# Editing a minibinder against a DUF952 protein

The target is a DUF952 domain-containing protein from Eubacterium: MFIIHSLKESDWNECKDKKYYGDFSINKFGFIHCSEISTYQWVAPNFKNETEKMVLLVIDTDKLENKVVWEDLRNCGVKYPHIYGLLNISAVVDVVLHLWSDDKEWIVNEELLKYNNES

The starting design is a helical minibinder of 88 residues: VTPVQQNLAERTAKHAARLEELKREISEIGSPAQKEAYIKAVQLALVKVDHQIIYLLEYDKNPDPAMLEALEGMAEELQALLAEARAK

In silico complex, binder last:
Amino acid sequence: MFIIHSLKESDWNECKDKKYYGDFSINKFGFIHCSEISTYQWVAPNFKNETEKMVLLVIDTDKLENKVVWEDLRNCGVKYPHIYGLLNISAVVDVVLHLWSDDKEWIVNEELLKYNNES
Amino acid sequence: VTPVQQNLAERTAKHAARLEELKREISEIGSPAQKEAYIKAVQLALVKVDHQIIYLLEYDKNPDPAMLEALEGMAEELQALLAEARAK
């Protein structure tokens, strides 16, 4: 199944040729925050007015070296995928641009539609 | 104040206003349907607060500690409202 992780394009360019990503997240939280396409709508508004391009990593959970756990740590009624360890870059199967409307609303990049987790 | 920080401040104020509405509305629950709708409203508000906290901790290079403290306090109050509503 596919999960997504957002970051600045510049940060991706620094790690895309390495083996692993996520040292900061692991040191700070013990895991990497991810979402599904359907739940990213709650994440996206916090990036409004960012001057740098944002990208979404499409991650194939079947290729992850470390465990992914869907958790609701805040008891919000919604579970989010958390990667408990570094992200092996080989699990990233696509990188798509975070798109904005003229009104600065997040637009689902159509390239994400092929990674729908529904059969 | 940057445009990014202005957006974060506006969102924080919206969360606070929504929390105050939900605090007033809990006494108006009188039916199972009203209870269920209220629980969903609190959960949605909590999701939005939580994602701003995650943004500050993961993506902001210099997060405002007063904003983070306010958001954590709102999350605690929303969690308390959720527990109170479920007990009705």

The site on the target includes an aromatic and nonpolar patch made of W42, C76, V78 and Y80, with positively charged R74 nearby. It also takes in the stretch from P45 to E50 and a region around S25, F29 and H33. The binder's second helix runs across this surface, while its first helix meets the P45 to E50 stretch and its third reaches R74.

All structures here are computed, and every gain, loss or lack of change is an estimate rather than a measurement.

## Design 1: V to L at position 47

What happens when this valine in the binder's second helix grows by one carbon?

Prediction: The edit is expected to enhance affinity, and it enters the running best. L47 keeps valine's packing against the target's W42, C76 and V78 and also reaches Y80, although that contact does not persist in later models. Binder D50 gains contact with target C76. Leucine probably fills this nonpolar patch more fully.

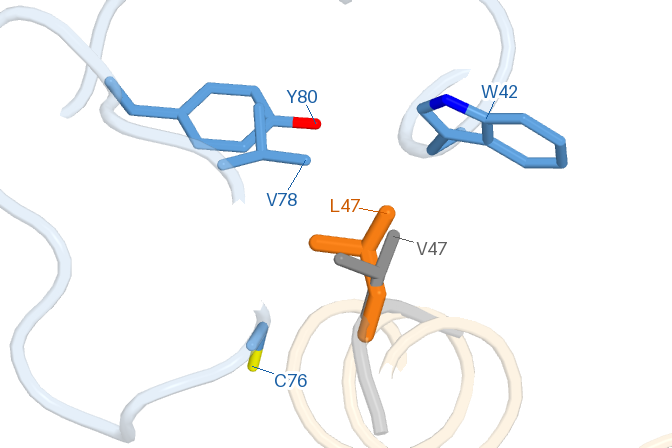
V to L at position 47, with the old side chain gray, the new one orange, and target residues W42, C76, V78 and Y80 blue. Throughout, dashed lines are the polar contacts of just the one model drawn; the text counts only contacts that most of the models share.

## Design 2: Q to W at position 43

How does the second helix fare with tryptophan in place of glutamine?

Prediction: Computed binding goes down sharply. Q43 rests against the target's C76, but with W43 the binder cannot be placed reliably, so there are no new contacts to interpret. The rigid double ring may be too bulky here. Glutamine stays.

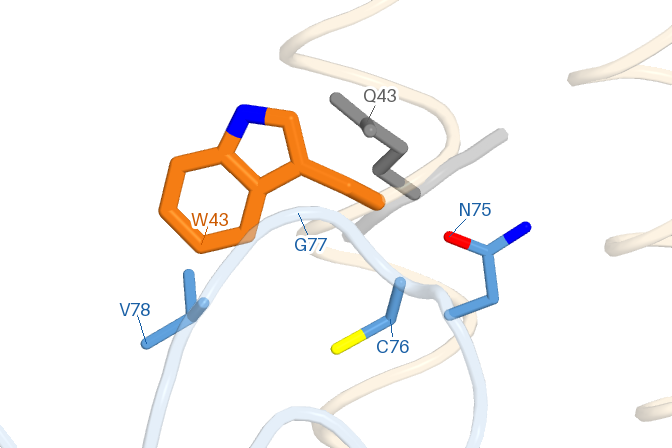
Q to W at position 43, with target residues N75, C76, G77 and V78.

## Design 3: Y to T at position 55

What follows from trading an aromatic ring on the second helix for a small, polar side chain?

Prediction: This is predicted to improve binding, and T55 joins L47 in the running best. Threonine touches the target's N46 and F47, just as tyrosine does. Elsewhere, binder L8 settles against target N46 and binder E58 against target H33, while binder P3 leaves target N49 and binder L57 loses its backbone hydrogen bond to target K28. The smaller residue may let the helices seat differently.

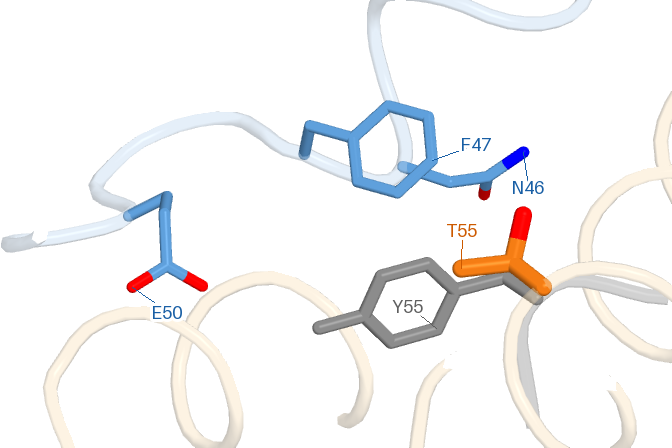
Y to T at position 55, with target residues N46, F47 and E50.

## Design 4: E to M at position 58

Does this second-helix position prefer charged glutamate or nonpolar methionine?

Prediction: The methionine design is expected to be a weaker binder, so E58 stays. Both side chains lie against the target's F29 and H33, but only glutamate hydrogen bonds to S25 and H33. Binder P3 and L57 recover their earlier contacts, which apparently does not make up for losing those polar interactions.

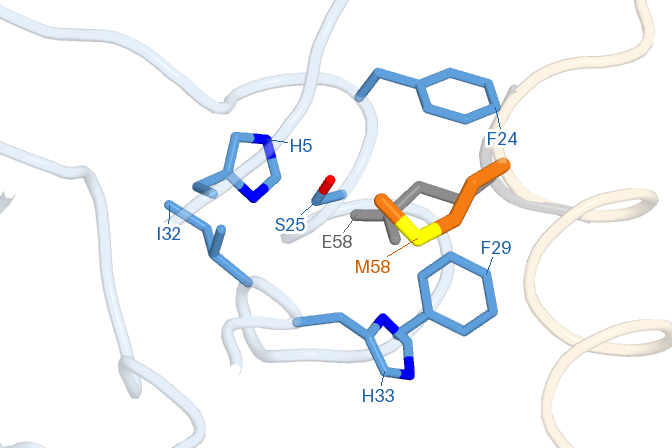
E to M at position 58, with target residues including S25, F29 and H33.

## Design 5: L to Q at position 44

What if a leucine on the second helix becomes a polar amide of similar size?

Prediction: The edit is predicted to be harmful, and the running best keeps L44. Leucine packs against the target's W42, whereas glutamine only grazes it. A broad aromatic ring is a natural partner for a hydrocarbon side chain, and that pairing seems to matter more than the backbone hydrogen bond regained between binder L57 and target K28.

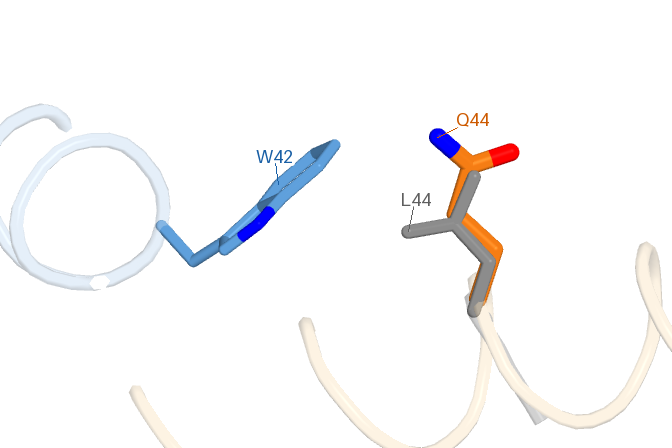
L to Q at position 44, beside target residue W42.

## Design 6: Q to E at position 79

What does a negative charge do at this position in the third helix?

Prediction: Computed binding is essentially unchanged, and Q79 is retained. Glutamine hydrogen bonds to the backbone of the target's R74, while glutamate forms a salt bridge with its side chain. Binder D50 also loses contact with target C76. One polar interaction appears to substitute for another.

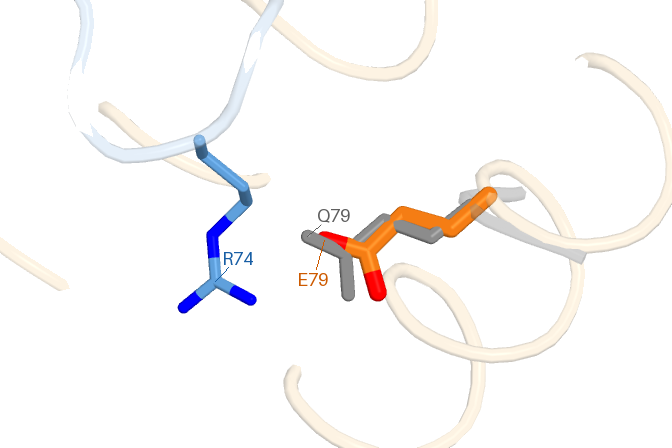
Q to E at position 79, beside target residue R74.

## Design 7: L to Q at position 8

How does a change from leucine to glutamine play out on the first helix?

Prediction: It is expected to reduce affinity, so L8 remains. Leucine's packing against the target's N46 gives way to a hydrogen bond with that residue's backbone. Meanwhile, binder Q52 stops packing against target N46, as does binder E58 against target H33. An amide must shed water to bond at an interface, so the new bond may be worth less than the lost packing.

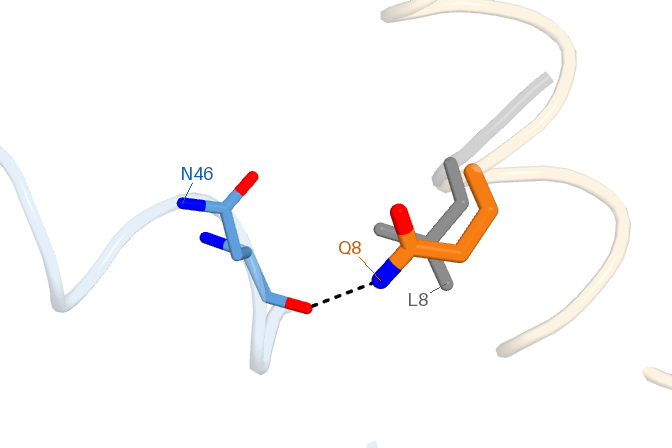
L to Q at position 8, beside target residue N46.

## Design 8: L to Y at position 47

What happens if this second-helix leucine becomes an aromatic residue?

Prediction: The edit is predicted to impair binding severely, and L47 is kept. Y47 retains leucine's contacts with the target's W42, C76 and V78 and adds Y80. However, binder H51 loses its packing against target W42, and binder D50 against target C76. The ring probably crowds its neighbours, a cost that new contacts elsewhere do not seem to cover.

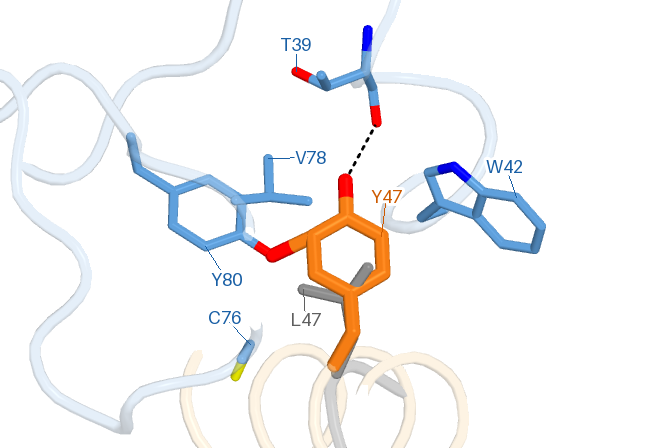
L to Y at position 47, with target residues including W42, C76, V78 and Y80.

## Design 9: Y to L at position 59

Near the end of the second helix, how does leucine compare with tyrosine?

Prediction: This design is expected to be a much weaker binder, so Y59 stays. Tyrosine lies against the target's S6 and F47 and hydrogen bonds to the S6 backbone. Leucine keeps only F47, probably because it is shorter and has no hydroxyl. Binder D50 and A75 also lose their packing against target C76 and R74, respectively.

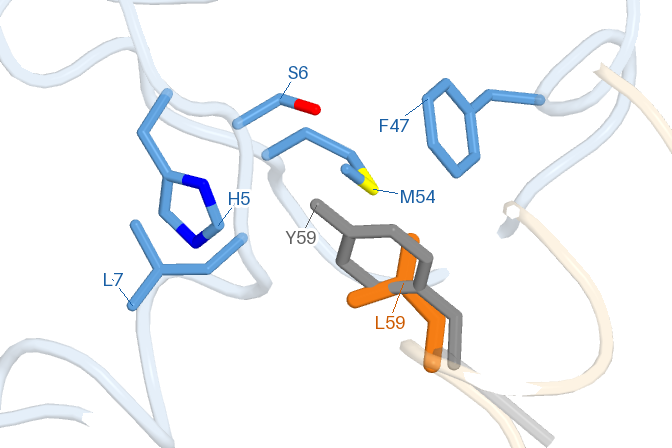
Y to L at position 59, with target residues including S6, L7, F47 and M54.

## Design 10: R to Y at position 86

What comes of replacing arginine with tyrosine near the end of the third helix?

Prediction: The edit is predicted to be harmless but brings no clear gain, and the running best is unchanged. R86 only brushes the target's N75, and Y86 makes no lasting contact with the target. The position seems too peripheral to matter much.

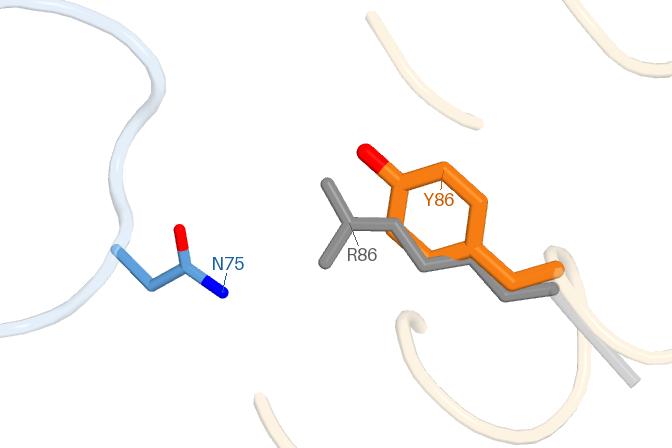
R to Y at position 86, with target residue N75.

## Design 11: Q to R at position 43

How does a long, flexible, positive side chain fare at this second-helix position?

Prediction: Computed binding falls steeply, and Q43 stays. Arginine still touches the target's C76, but binder K48 loses target W42, binder A75 loses target R74, and binder E58 loses a hydrogen bond to target H33. Given the tryptophan result, limited room is a plausible shared cause. Repulsion from target R74 could add to arginine's cost.

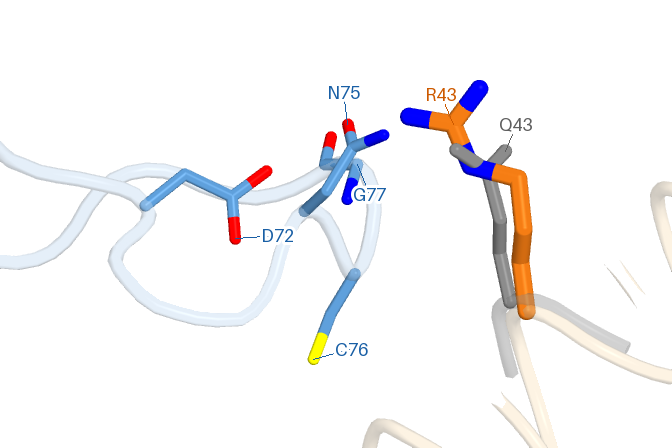
Q to R at position 43, with target residues D72, N75, C76 and G77.

## Design 12: E to Y at position 72

What if this third-helix glutamate gives way to an uncharged ring?

Prediction: The change is predicted to impair binding and is not carried forward. Binder E72 forms a salt bridge with the target's R74, which tyrosine hardly reaches. Binder A75 loses its contact with that arginine too. Charge pairing probably explains the preference for glutamate.

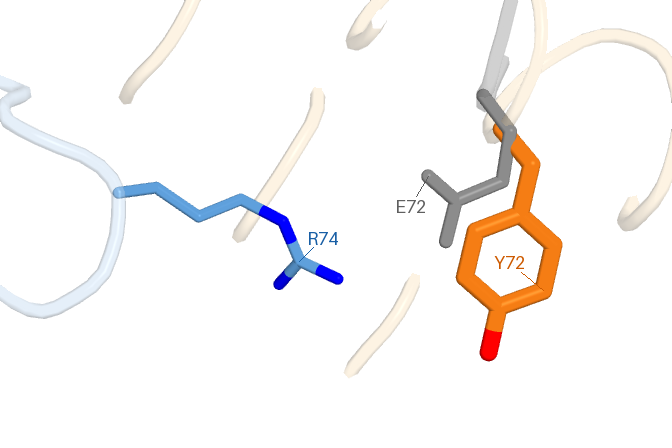
E to Y at position 72, with target residue R74.

## Design 13: R to F at position 11

On the first helix, what is the effect of exchanging arginine for phenylalanine?

Prediction: The edit is expected to reduce affinity greatly, so R11 remains. Both residues pack against the target's P45, but phenylalanine cannot make arginine's hydrogen bond to target N46. Other contacts rearrange, with binder Q52 leaving target N46 and binder Y59 moving from target S6 to K8. The arginine bond may help hold the helices in position.

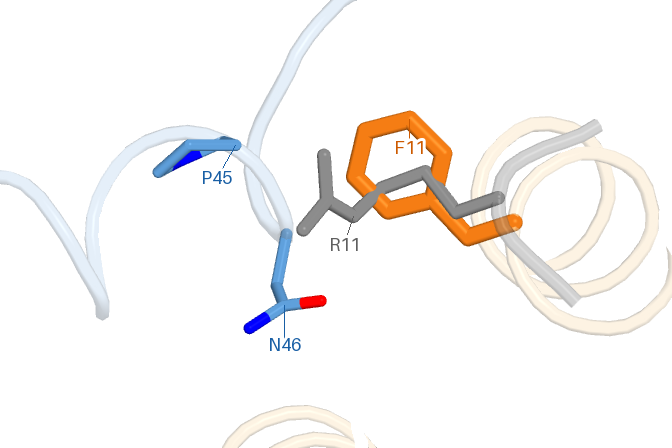
R to F at position 11, with target residues P45 and N46.

## Design 14: D to K at position 50

What does reversing a charge in the middle of the second helix do?

Prediction: The reversal is predicted to be very harmful, and D50 is kept. Aspartate lies against the target's R74 and C76 and forms a salt bridge with R74. The lysine design yields no trustworthy bound arrangement, so its contacts are unknown. Replacing attraction to R74 with repulsion is a likely cause.

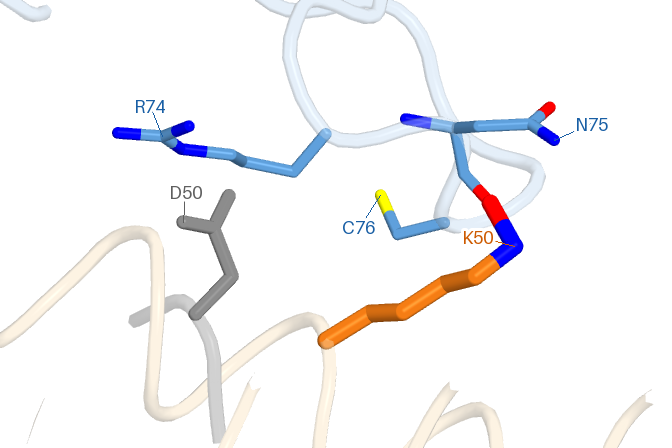
D to K at position 50, with target residues R74, N75 and C76.

## Design 15: V to Y at position 4

How does a large aromatic residue fare near the start of the first helix?

Prediction: Computed binding goes up substantially, and Y4 joins L47 and T55 in the running best. Valine touches only the target's E50, while tyrosine also reaches F47. Binder N7 and T55 gain hydrogen bonds to target N46, the former to its backbone. Binder Y59 shifts from target S6 to K8, and binder L57 leaves target K28. Aromatic packing against F47, with closer engagement of N46, plausibly accounts for the gain.

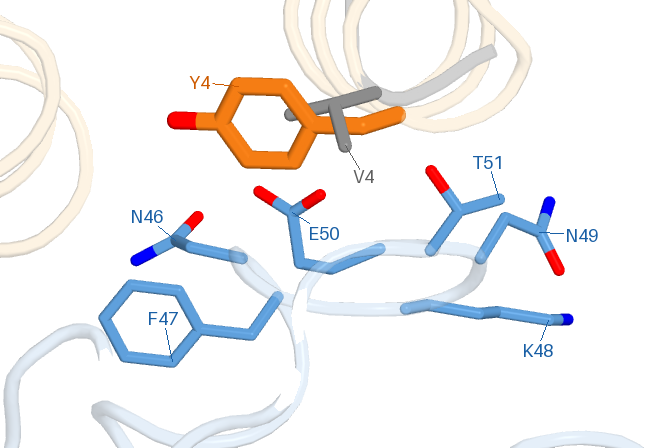
V to Y at position 4, with target residues including N46, F47 and E50.

## Design 16: L to W at position 47

What happens with tryptophan at this position in the second helix?

Prediction: The design is expected to be a far weaker binder, and L47 stays. W47 keeps the target's W42 and C76, loses V78, and both packs against and hydrogen bonds to Y80. As with tyrosine here, binder H51 loses contact with target W42. This again suggests that a large ring disturbs neighbouring packing, even while making contacts of its own.

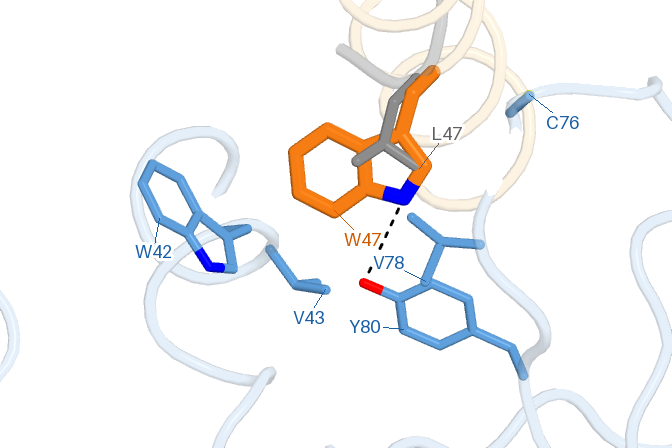
L to W at position 47, with target residues W42, V43, C76, V78 and Y80.

## The final design and what the target wants

The best design overall carries V to Y at position 4, V to L at position 47 and Y to T at position 55. It is predicted to bind far more strongly than the starting design, and its interface is modelled with confidence.

Its sequence is: VTPYQQNLAERTAKHAARLEELKREISEIGSPAQKEAYIKAVQLALLKVDHQIITLLEYDKNPDPAMLEALEGMAEELQALLAEARAK

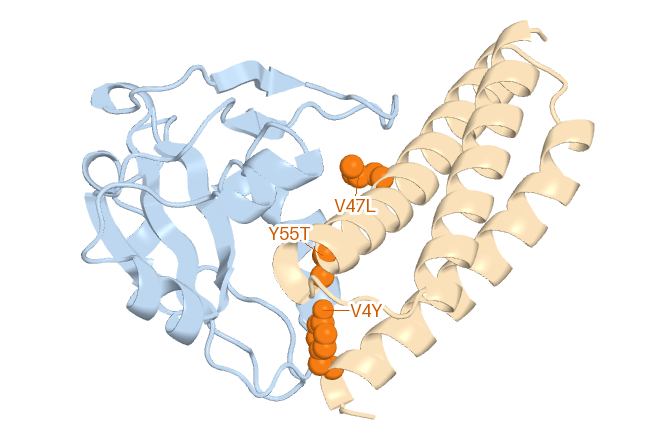
The whole final complex, with the target pale blue, the binder pale orange, and the side chains that differ from the start as orange spheres.

Around the target's W42, the predictions favor medium-sized nonpolar side chains, with leucine at binder positions 44 and 47. Binder H51, never edited itself, packs alongside them. Around the target's F47, they favor tyrosine at binder positions 4 and 59 and the smaller threonine at 55, with leucine at 8 against target N46.

The favored polar residues have specific partners. Binder D50 and E72 pair with the charge of target R74, binder R11 hydrogen bonds to target N46, and binder E58 to target S25 and H33. Binder position 79 accepts glutamine or glutamate, and position 86 arginine or tyrosine.

The predictions argue against large rings at binder position 47, bulkier replacements for glutamine at 43, positive charge at 50, glutamine at 8 or 44, and shortening 59 to leucine. They also disfavor giving up the hydrogen bonds or charge pairing at positions 11, 58 and 72 for more hydrophobic side chains.